# Sequence variants of a minibinder against a VOC domain-containing protein

The target is a VOC domain-containing protein, and the sequence used here may represent a single domain of it.

Target sequence: MSPQTNIINWFEIPVSDMARAKHFYETIFGIEMYEETIAGTQMAYFPGEPGSGKVSGALALSPDHKPTADGVVVYLNANPAMNPIMDKVTEAGGTVLMPRTLITPEIGYMAFFFDTEGNKMALHSTEGIHIPIHDMESVIGGE

The binder is a 65-residue minibinder with three helices.

Starting sequence: SYSFLVRDFGRAALRIVYQQASPKHPLAKEAVRKLKEAADDPNLSDAEIIQRMIDIVKEFLRKLQ

Structure prediction before any mutation:
Amino acid sequence: MSPQTNIINWFEIPVSDMARAKHFYETIFGIEMYEETIAGTQMAYFPGEPGSGKVSGALALSPDHKPTADGVVVYLNANPAMNPIMDKVTEAGGTVLMPRTLITPEIGYMAFFFDTEGNKMALHSTEGIHIPIHDMESVIGGE
Amino acid sequence: SYSFLVRDFGRAALRIVYQQASPKHPLAKEAVRKLKEAADDPNLSDAEIIQRMIDIVKEFLRKLQ
């Protein structure tokens, strides 16, 4: 491991009810998750481009891994916009703990919620916050 | 009936396959089928299952190149 690389390569969110949890995450993110089962473990995968090297994760229903409010907090990427996600948390069966909150323009926004399983989860987004000259994305031909 | 080692390694193997190829990719489907067969093989010990899963993932990665 080196400071030049991401420390996390993968994450798994434990669930107690796969159908309920899959529906929750599909609803708040507006995505479709792919289910697979192996060795008595049920999985639902967040979408990701194969071979991209981007970190992704899954929901996991396994006797070895139980949801908890007191565990590791994963900060999921809420770009380009956090509020379309947070606005759906309650209706999808979760609980808003901290709404979208600006920390600094450089840091961006954070939010916290409980998912349907009782895991404490976080979101982080910059949402394209940039200083007036930051429109360097168009200068370098990015987006 | 599955040990925690087989459960943990099975998830790790699936993750590797799906990080590298779509679930619809023929090579991914083949690899996943073989992984499930190994996990469910009543004639294999846990150590043999894990080694078989390693070999399946290695062959999948080789073919994908």
């Amino acid at each position: 491991m080196s400071p030049q690389t991401n420390i996390i390569n993968w994450f798994e969110i434990p669930v107690s009810d796969m159908a309920r949890a899959k529906h929750f995450y599909e609803t708040i993110f507006g995505i479709e998750m792919y289910e697979e089962t192996i060795a008595g473990t049920q999985m639902a995968y967040f979408p990701g481009e194969p071979g991209s090297g981007k970190v992704s994760g899954a929901l996991a229903l396994s006797p070895d891994h139980k949801p908890t409010a007191d565990g590791v907090v994963v900060y999921l990427n809420a770009n380009p916009a956090m509020n379309p996600i947070m606005d759906k948390v309650t209706e999808a069966g979760g609980t808003v703990l901290m709404p979208r909150t600006l920390i600094t323009p450089e840091i961006g926004y954070m939010a916290f919620f409980f998912d349907t399983e009782g895991n404490k989860m976080a979101l982080h987004s910059t949402e394209g916050i940039h200083i007036p000259i930051h429109d360097m994305e168009s200068v370098i031909g990015g987006e | 009936s599955y040990s925690f080692l087989v459960r943990d390694f099975g998830r790790a193997a699936l993750r590797i396959v799906y990080q590298q190829a779509s679930p619809k990719h023929p090579l991914a489907k083949e690899a996943v089928r073989k992984l499930k067969e190994a996990a469910d093989d009543p004639n294999l010990s846990d150590a043999e299952i894990i080694q078989r899963m390693i070999d399946i993932v290695k062959e999948f990665l080789r073919k994908l190149q």

The site on the target comprises strand residues E12, Y34, E36, T37, I38, T41, M43 and Y45, together with loop residues N9, W10, A39, G40, P50, G51, S62, P63 and D64. It thus mixes aromatic and aliphatic surface with acidic side chains.

All structures and outcomes here are predictions, with no affinity measurements behind them. Each variant is compared with the reference, meaning the best design so far, which is initially the starting sequence. Mutated positions always belong to the binder.

## 1. Positions 6 and 10

Changing V to A at position 6 and G to M at position 10, both in helix 1, is computed to be unfavorable. In the reference, V6 grazes target A39 and G10 grazes target I38. Methionine may need more room than the glycine site offers, but the variant cannot be placed reliably on the target, so this remains an inference. The starting design is retained.

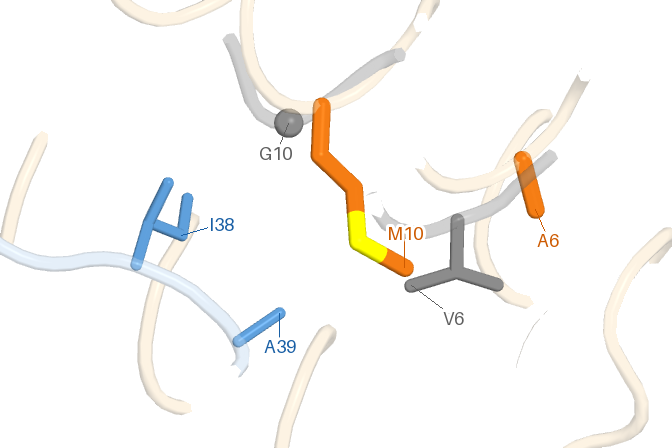
G to M at position 10 and V to A at position 6, with old side chains in gray, new ones in orange, and target I38 and A39 in blue. Here and below, any dashes link polar atoms that lie close in one sampled model; a bond that most other predictions lack is treated as absent in the text.

## 2. Positions 4 and 12

This variant carries F to S at position 4 and A to L at position 12 in helix 1, and is computed to be favorable. Position 4 only brushes target D64 before and after, and position 12 makes no lasting contact, so the interface does not explain the gain. Both mutations enter the reference.

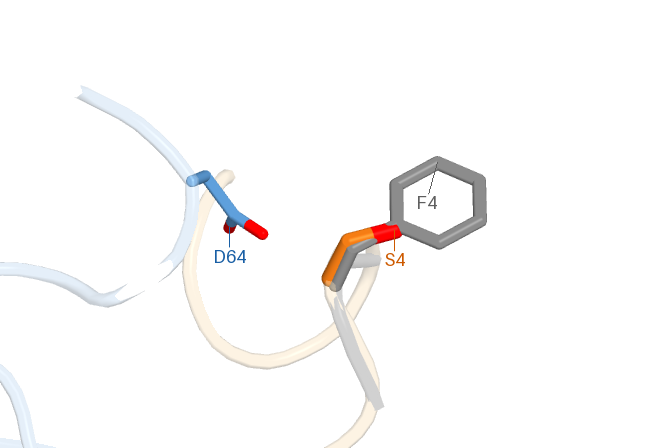
F to S at position 4, shown with target D64.

## 3. Positions 7 and 21

The computed effect of R to L at position 7 with A to I at position 21 is unfavorable. In helix 1, R7 rests against target P63 and forms a salt bridge with target D64. Leucine contacts both but cannot pair with the charge, and a new hydrogen bond from binder S4 to D64 apparently does not compensate. Loop position 21 stays at the fringe of target P50, while binder Q19 loses contact with target W10. The reference stands.

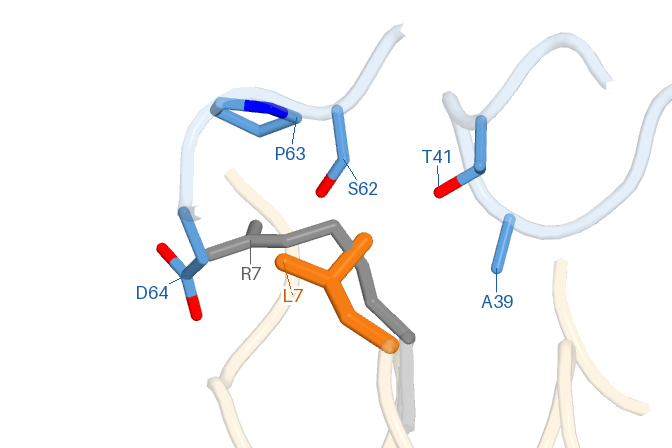
R to L at position 7, near target S62, P63 and D64.

## 4. Positions 11 and 14

Two helix 1 mutations, R to H at position 11 and L to P at position 14, are computed to be strongly unfavorable. In the reference, R11 forms a salt bridge with target E12, lies against target T41 and M43, and hydrogen-bonds to target H65; L14 covers target E36 and I38. No dependable binding mode emerges for the variant. Histidine is shorter and mostly neutral, and proline disrupts helices, so either could be responsible. Neither is kept.

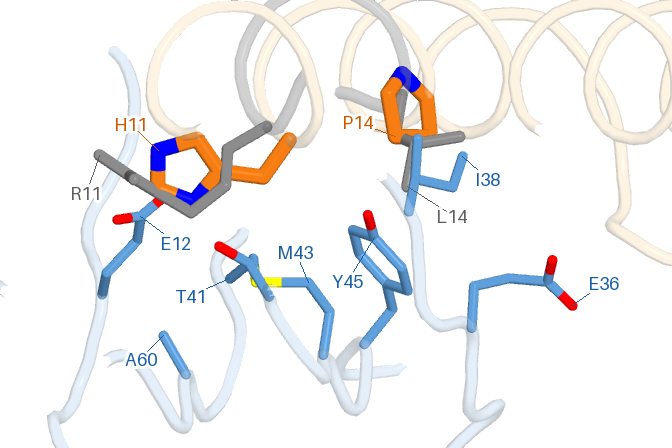
R to H at position 11 and L to P at position 14, with target residues including E12, E36, I38 and M43.

## 5. Positions 2 and 6

Combining Y to L at position 2 with V to W at position 6 gives a markedly unfavorable prediction. Y2, in the N-terminal loop, lies over target A39 and G40, whereas leucine makes no persistent contact. Binder W6 and R7 now press against target A39, and binder Q19 leaves target W10. The new packing seems a poor substitute for a flat ring over this small-residue loop, and the variant is dropped.

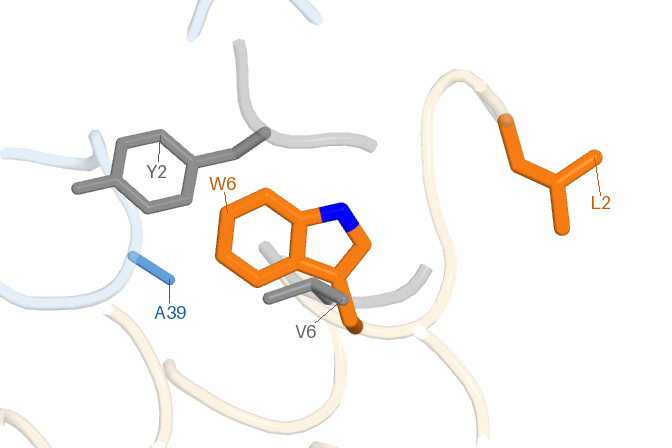
Y to L at position 2 and V to W at position 6 beside target A39, with the old binder superimposed on the new pose.

## 6. Positions 7 and 21

With R to E at position 7 and A to Y at position 21, the result is computed to be highly unfavorable. Glutamate replaces the salt-bridge partner of target D64 with a like charge, next to the already acidic binder D8. Repulsion is plausible, although the variant's placement is uncertain and a bulky tyrosine near target P50 may contribute. The reference is unchanged.

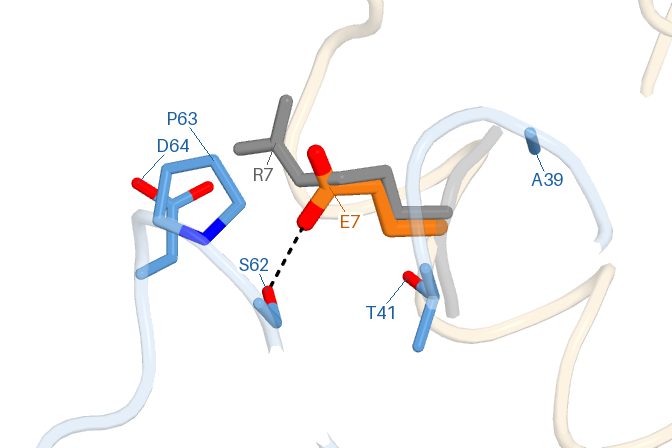
R to E at position 7, with target A39, T41, S62, P63 and D64.

## 7. Positions 7 and 36

Pairing R to V at position 7 with K to Y at position 36 is computed to be strongly unfavorable. Both original residues form salt bridges, R7 with target D64 and K36, from helix 2, with target E36. Neutral replacements can make neither, which may be why no reliable complex is predicted. Both mutations are discarded.

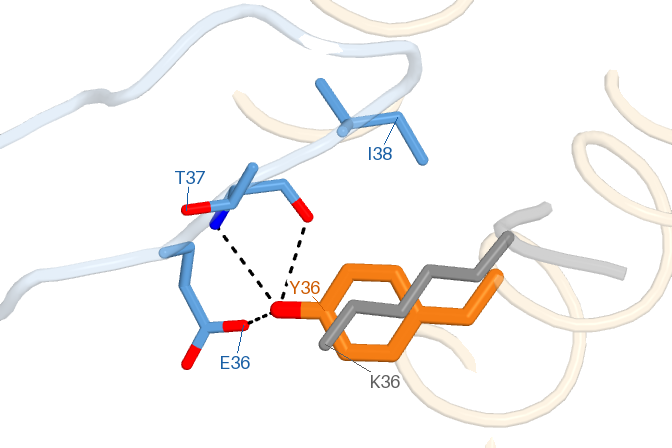
K to Y at binder position 36, beside target E36, T37 and I38.

## 8. Positions 7, 14 and 35

The mutations R to K at position 7, L to F at position 14 and L to R at position 35 are together computed to be very unfavorable. Lysine preserves the charge that pairs with target D64, but has less reach than arginine. The other changes put a larger ring where L14 meets target E36 and I38, and a charge where L35 of helix 2 skims I38. Without a trustworthy model of the complex the cause is unresolved, and the reference stands.

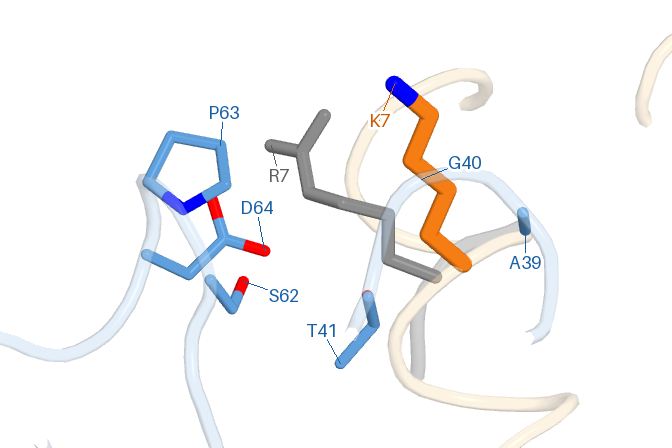
R to K at position 7 near target P63 and D64, with the variant superimposed on the earlier design's pose.

## 9. Positions 7 and 15

Here R to L at position 7 accompanies R to E at position 15, and the computed outcome is unfavorable. As in variant 3, L7 contacts target P63 and D64 without a salt bridge, and binder S4 gains a hydrogen bond to D64. Position 15 in helix 1 rests on target W10 with either side chain. The lost charge pair is a likely shared cause, and neither mutation is retained.

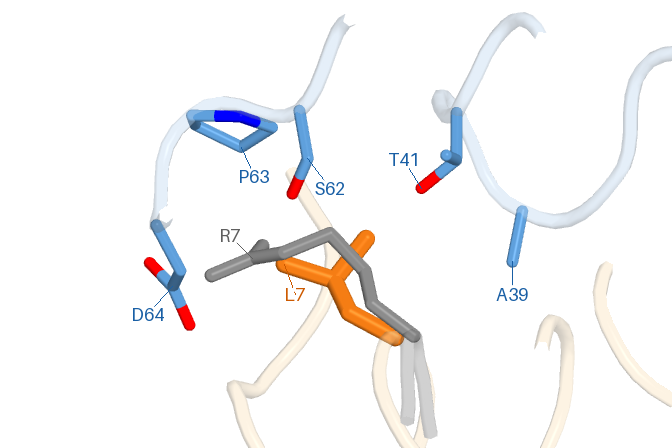
R to L at position 7, with nearby target residues including T41, P63 and D64.

## 10. Positions 20, 43 and 58

A variant with Q to R at position 20, N to K at position 43 and K to I at position 58 is computed to be favorable. At the end of helix 1, R20 only skims target P50 and G51, as glutamine does. Loop position 43 and helix 3 position 58 have no stable target contact in either form. The contacts offer no explanation, but all three mutations pass into the reference.

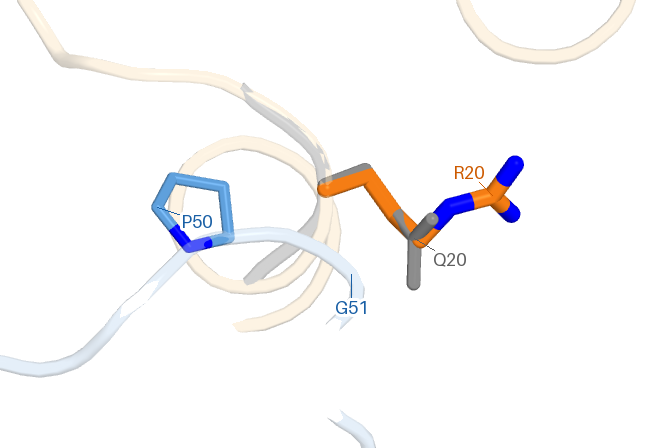
Q to R at position 20, beside target P50 and G51.

## 11. Positions 9 and 43

Introducing F to Q at position 9, along with the reversion K to N at position 43, yields a favorable computed result. Neither position engages the target directly, but binder M53 in helix 3 now packs against target I38. Replacing a bulky helix 1 residue may let the bundle settle differently, although the two mutations are not tested separately. This variant becomes the reference.

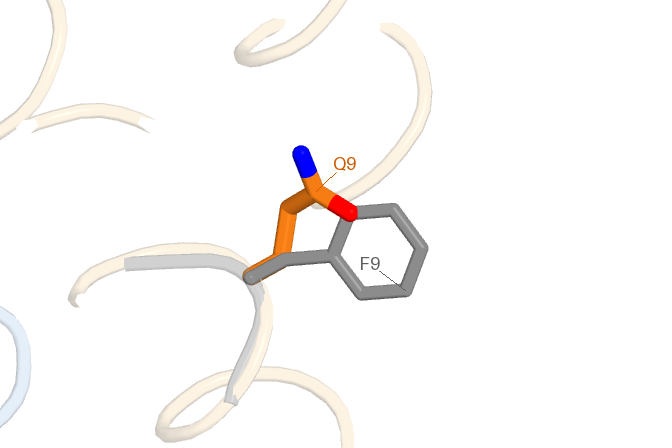
F to Q at position 9, with no target residue near enough to be drawn.

## 12. Positions 6 and 7

The prediction for V to F at position 6 with R to K at position 7 is strongly unfavorable. K7 makes only glancing contact with target A39 and D64, losing arginine's salt bridge and its packing against target P63. F6 settles on target A39 while binder Y2 loses target A39 and G40. Positive charge alone appears insufficient at position 7, and a ring at position 6 may compete with Y2. The variant is set aside.

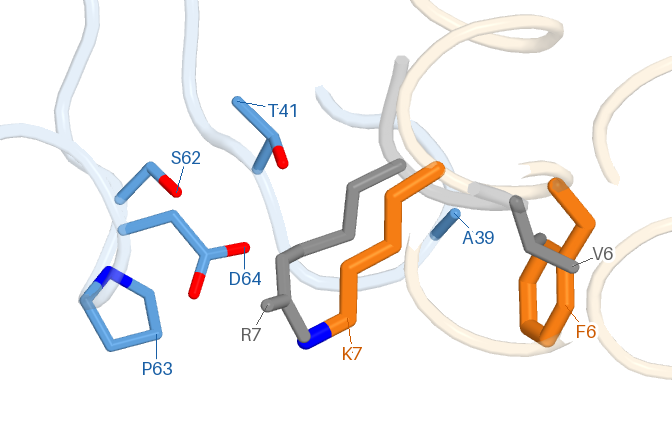
R to K at position 7 and V to F at position 6, with target A39, P63 and D64.

## 13. Positions 4, 35 and 36

Taken together, S to W at position 4, L to A at position 35 and K to I at position 36 are computed to be unfavorable. Positions 4 and 35 keep their marginal contacts with target D64 and I38, respectively. Binder I36 still meets target I38 but gives up the salt bridge to target E36, a loss that may outweigh new packing between binder L14 and target Y45. The reference is retained.

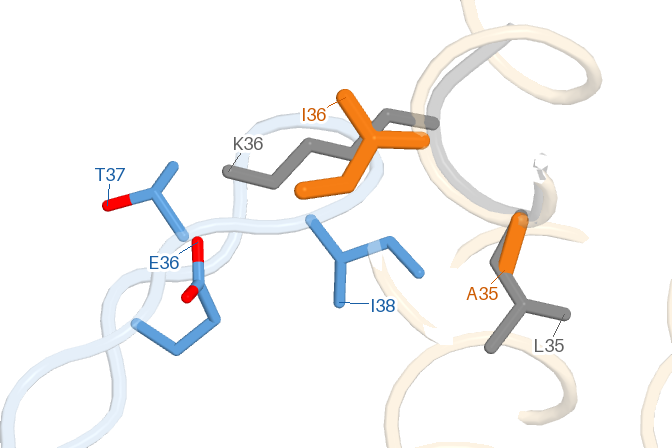
K to I at position 36 and L to A at position 35, near target E36, T37 and I38.

## 14. Positions 10 and 21

Mutating G to L at position 10 and A to M at position 21 is computed to be highly unfavorable. L10 gains packing against target I38, and position 21 remains peripheral to target P50. However, binder Y2 loses target G40, and binder L14 and V32 both lose target E36. As with methionine in variant 1, bulk at position 10 may wedge the helix away from the surface. Neither change is carried forward.

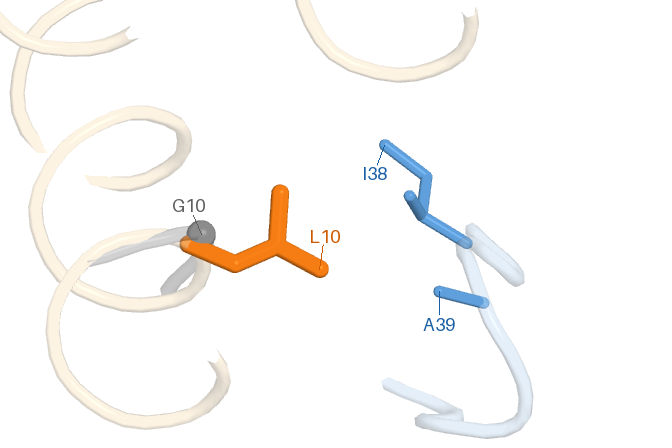
G to L at position 10, next to target I38 and A39.

## 15. Positions 14, 15 and 21

This variant combines L to V at position 14, R to A at position 15 and A to I at position 21, with an unfavorable computed effect. V14 keeps target I38 but trades target E36 for Y45, and binder M53 loses I38. A15 still contacts target W10, now joined by binder Q19, while I21 only grazes target P50. The shorter side chains at 14 and 15 probably fill the interface less well. The reference stays.

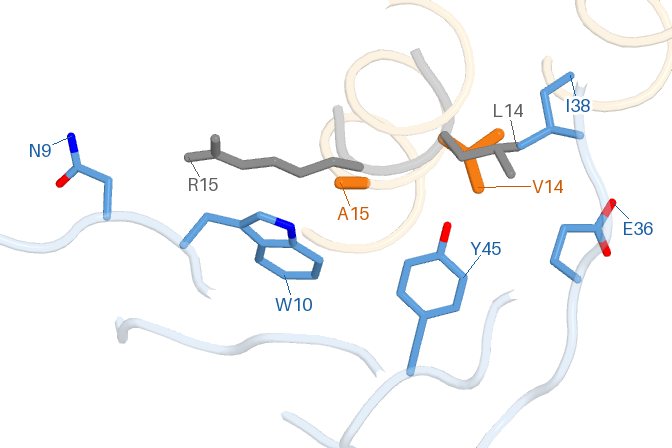
L to V at position 14 and R to A at position 15, with target W10, E36, I38 and Y45.

## 16. Positions 6, 11 and 32

The set of V to I at position 6, R to F at position 11 and V to L at position 32 is computed to be markedly unfavorable. F11 lies against target E12 and M43, leaving the carboxylate beside a nonpolar ring instead of a countercharge, which is plausibly costly. I6 still brushes target A39, and L32 in helix 2 keeps contact with target E36. Binder L35 gains packing with target I38, but binder Y18 loses its hydrogen bond to E36. The variant is not adopted.

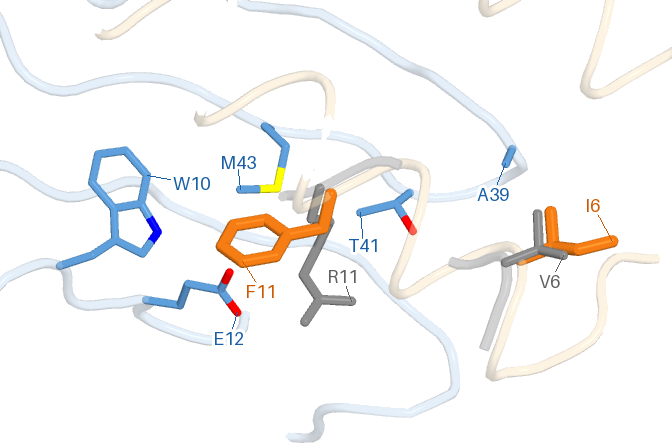
R to F at position 11 and V to I at position 6, with target E12, A39, T41 and M43.

## 17. Positions 15, 18 and 32

For R to V at position 15, Y to M at position 18 and V to K at position 32, the computed outcome is strongly unfavorable. Y18 in helix 1 contacts target Y34, E36 and Y45 and hydrogen-bonds to E36; methionine retains only Y45. V15 stays on target W10, and K32 adds a salt bridge to E36. That bridge, with extra packing by binder Q19 and L35, apparently cannot replace the tyrosine ring and hydroxyl. The reference is unchanged.

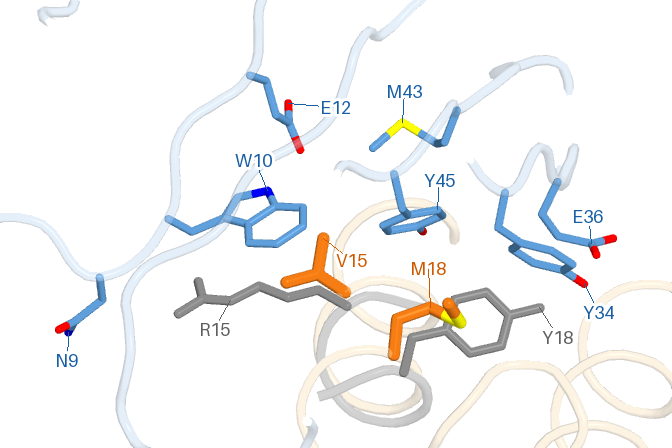
Y to M at position 18 and R to V at position 15, with target W10, Y34, E36 and Y45.

## Final design and target preferences

The best design overall is variant 11: SYSSLVRDQGRLALRIVYQRASPKHPLAKEAVRKLKEAADDPNLSDAEIIQRMIDIVIEFLRKLQ

It differs from the start by F to S at position 4, F to Q at position 9, A to L at position 12, Q to R at position 20 and K to I at position 58. It is computed to be far more favorable, with a confidently predicted interface.

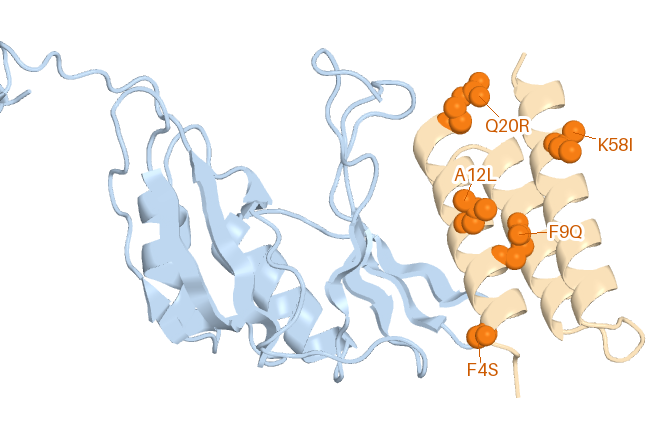
The whole final complex, with the target in pale blue, the binder in pale orange and side chains that differ from the start as orange spheres.

The retained mutations all lie at the edge of the interface or outside it. Because every variant changes several residues, preferences at individual positions are inferred.

The predictions favor basic side chains facing the target's acids: arginine at 7 for D64, arginine at 11 for E12 and lysine at 36 for E36. They also favor tyrosine at 18 against target Y34, E36 and Y45, and tyrosine at 2 over target A39 and G40. Binder L14, V32 and M53 supply nonpolar packing along target E36 and I38, and binder R15 covers target W10. The predictions argue against bulk at position 10, where glycine fares best, large rings at position 6, proline within helix 1, and exchanging a salt bridge for hydrophobic contact.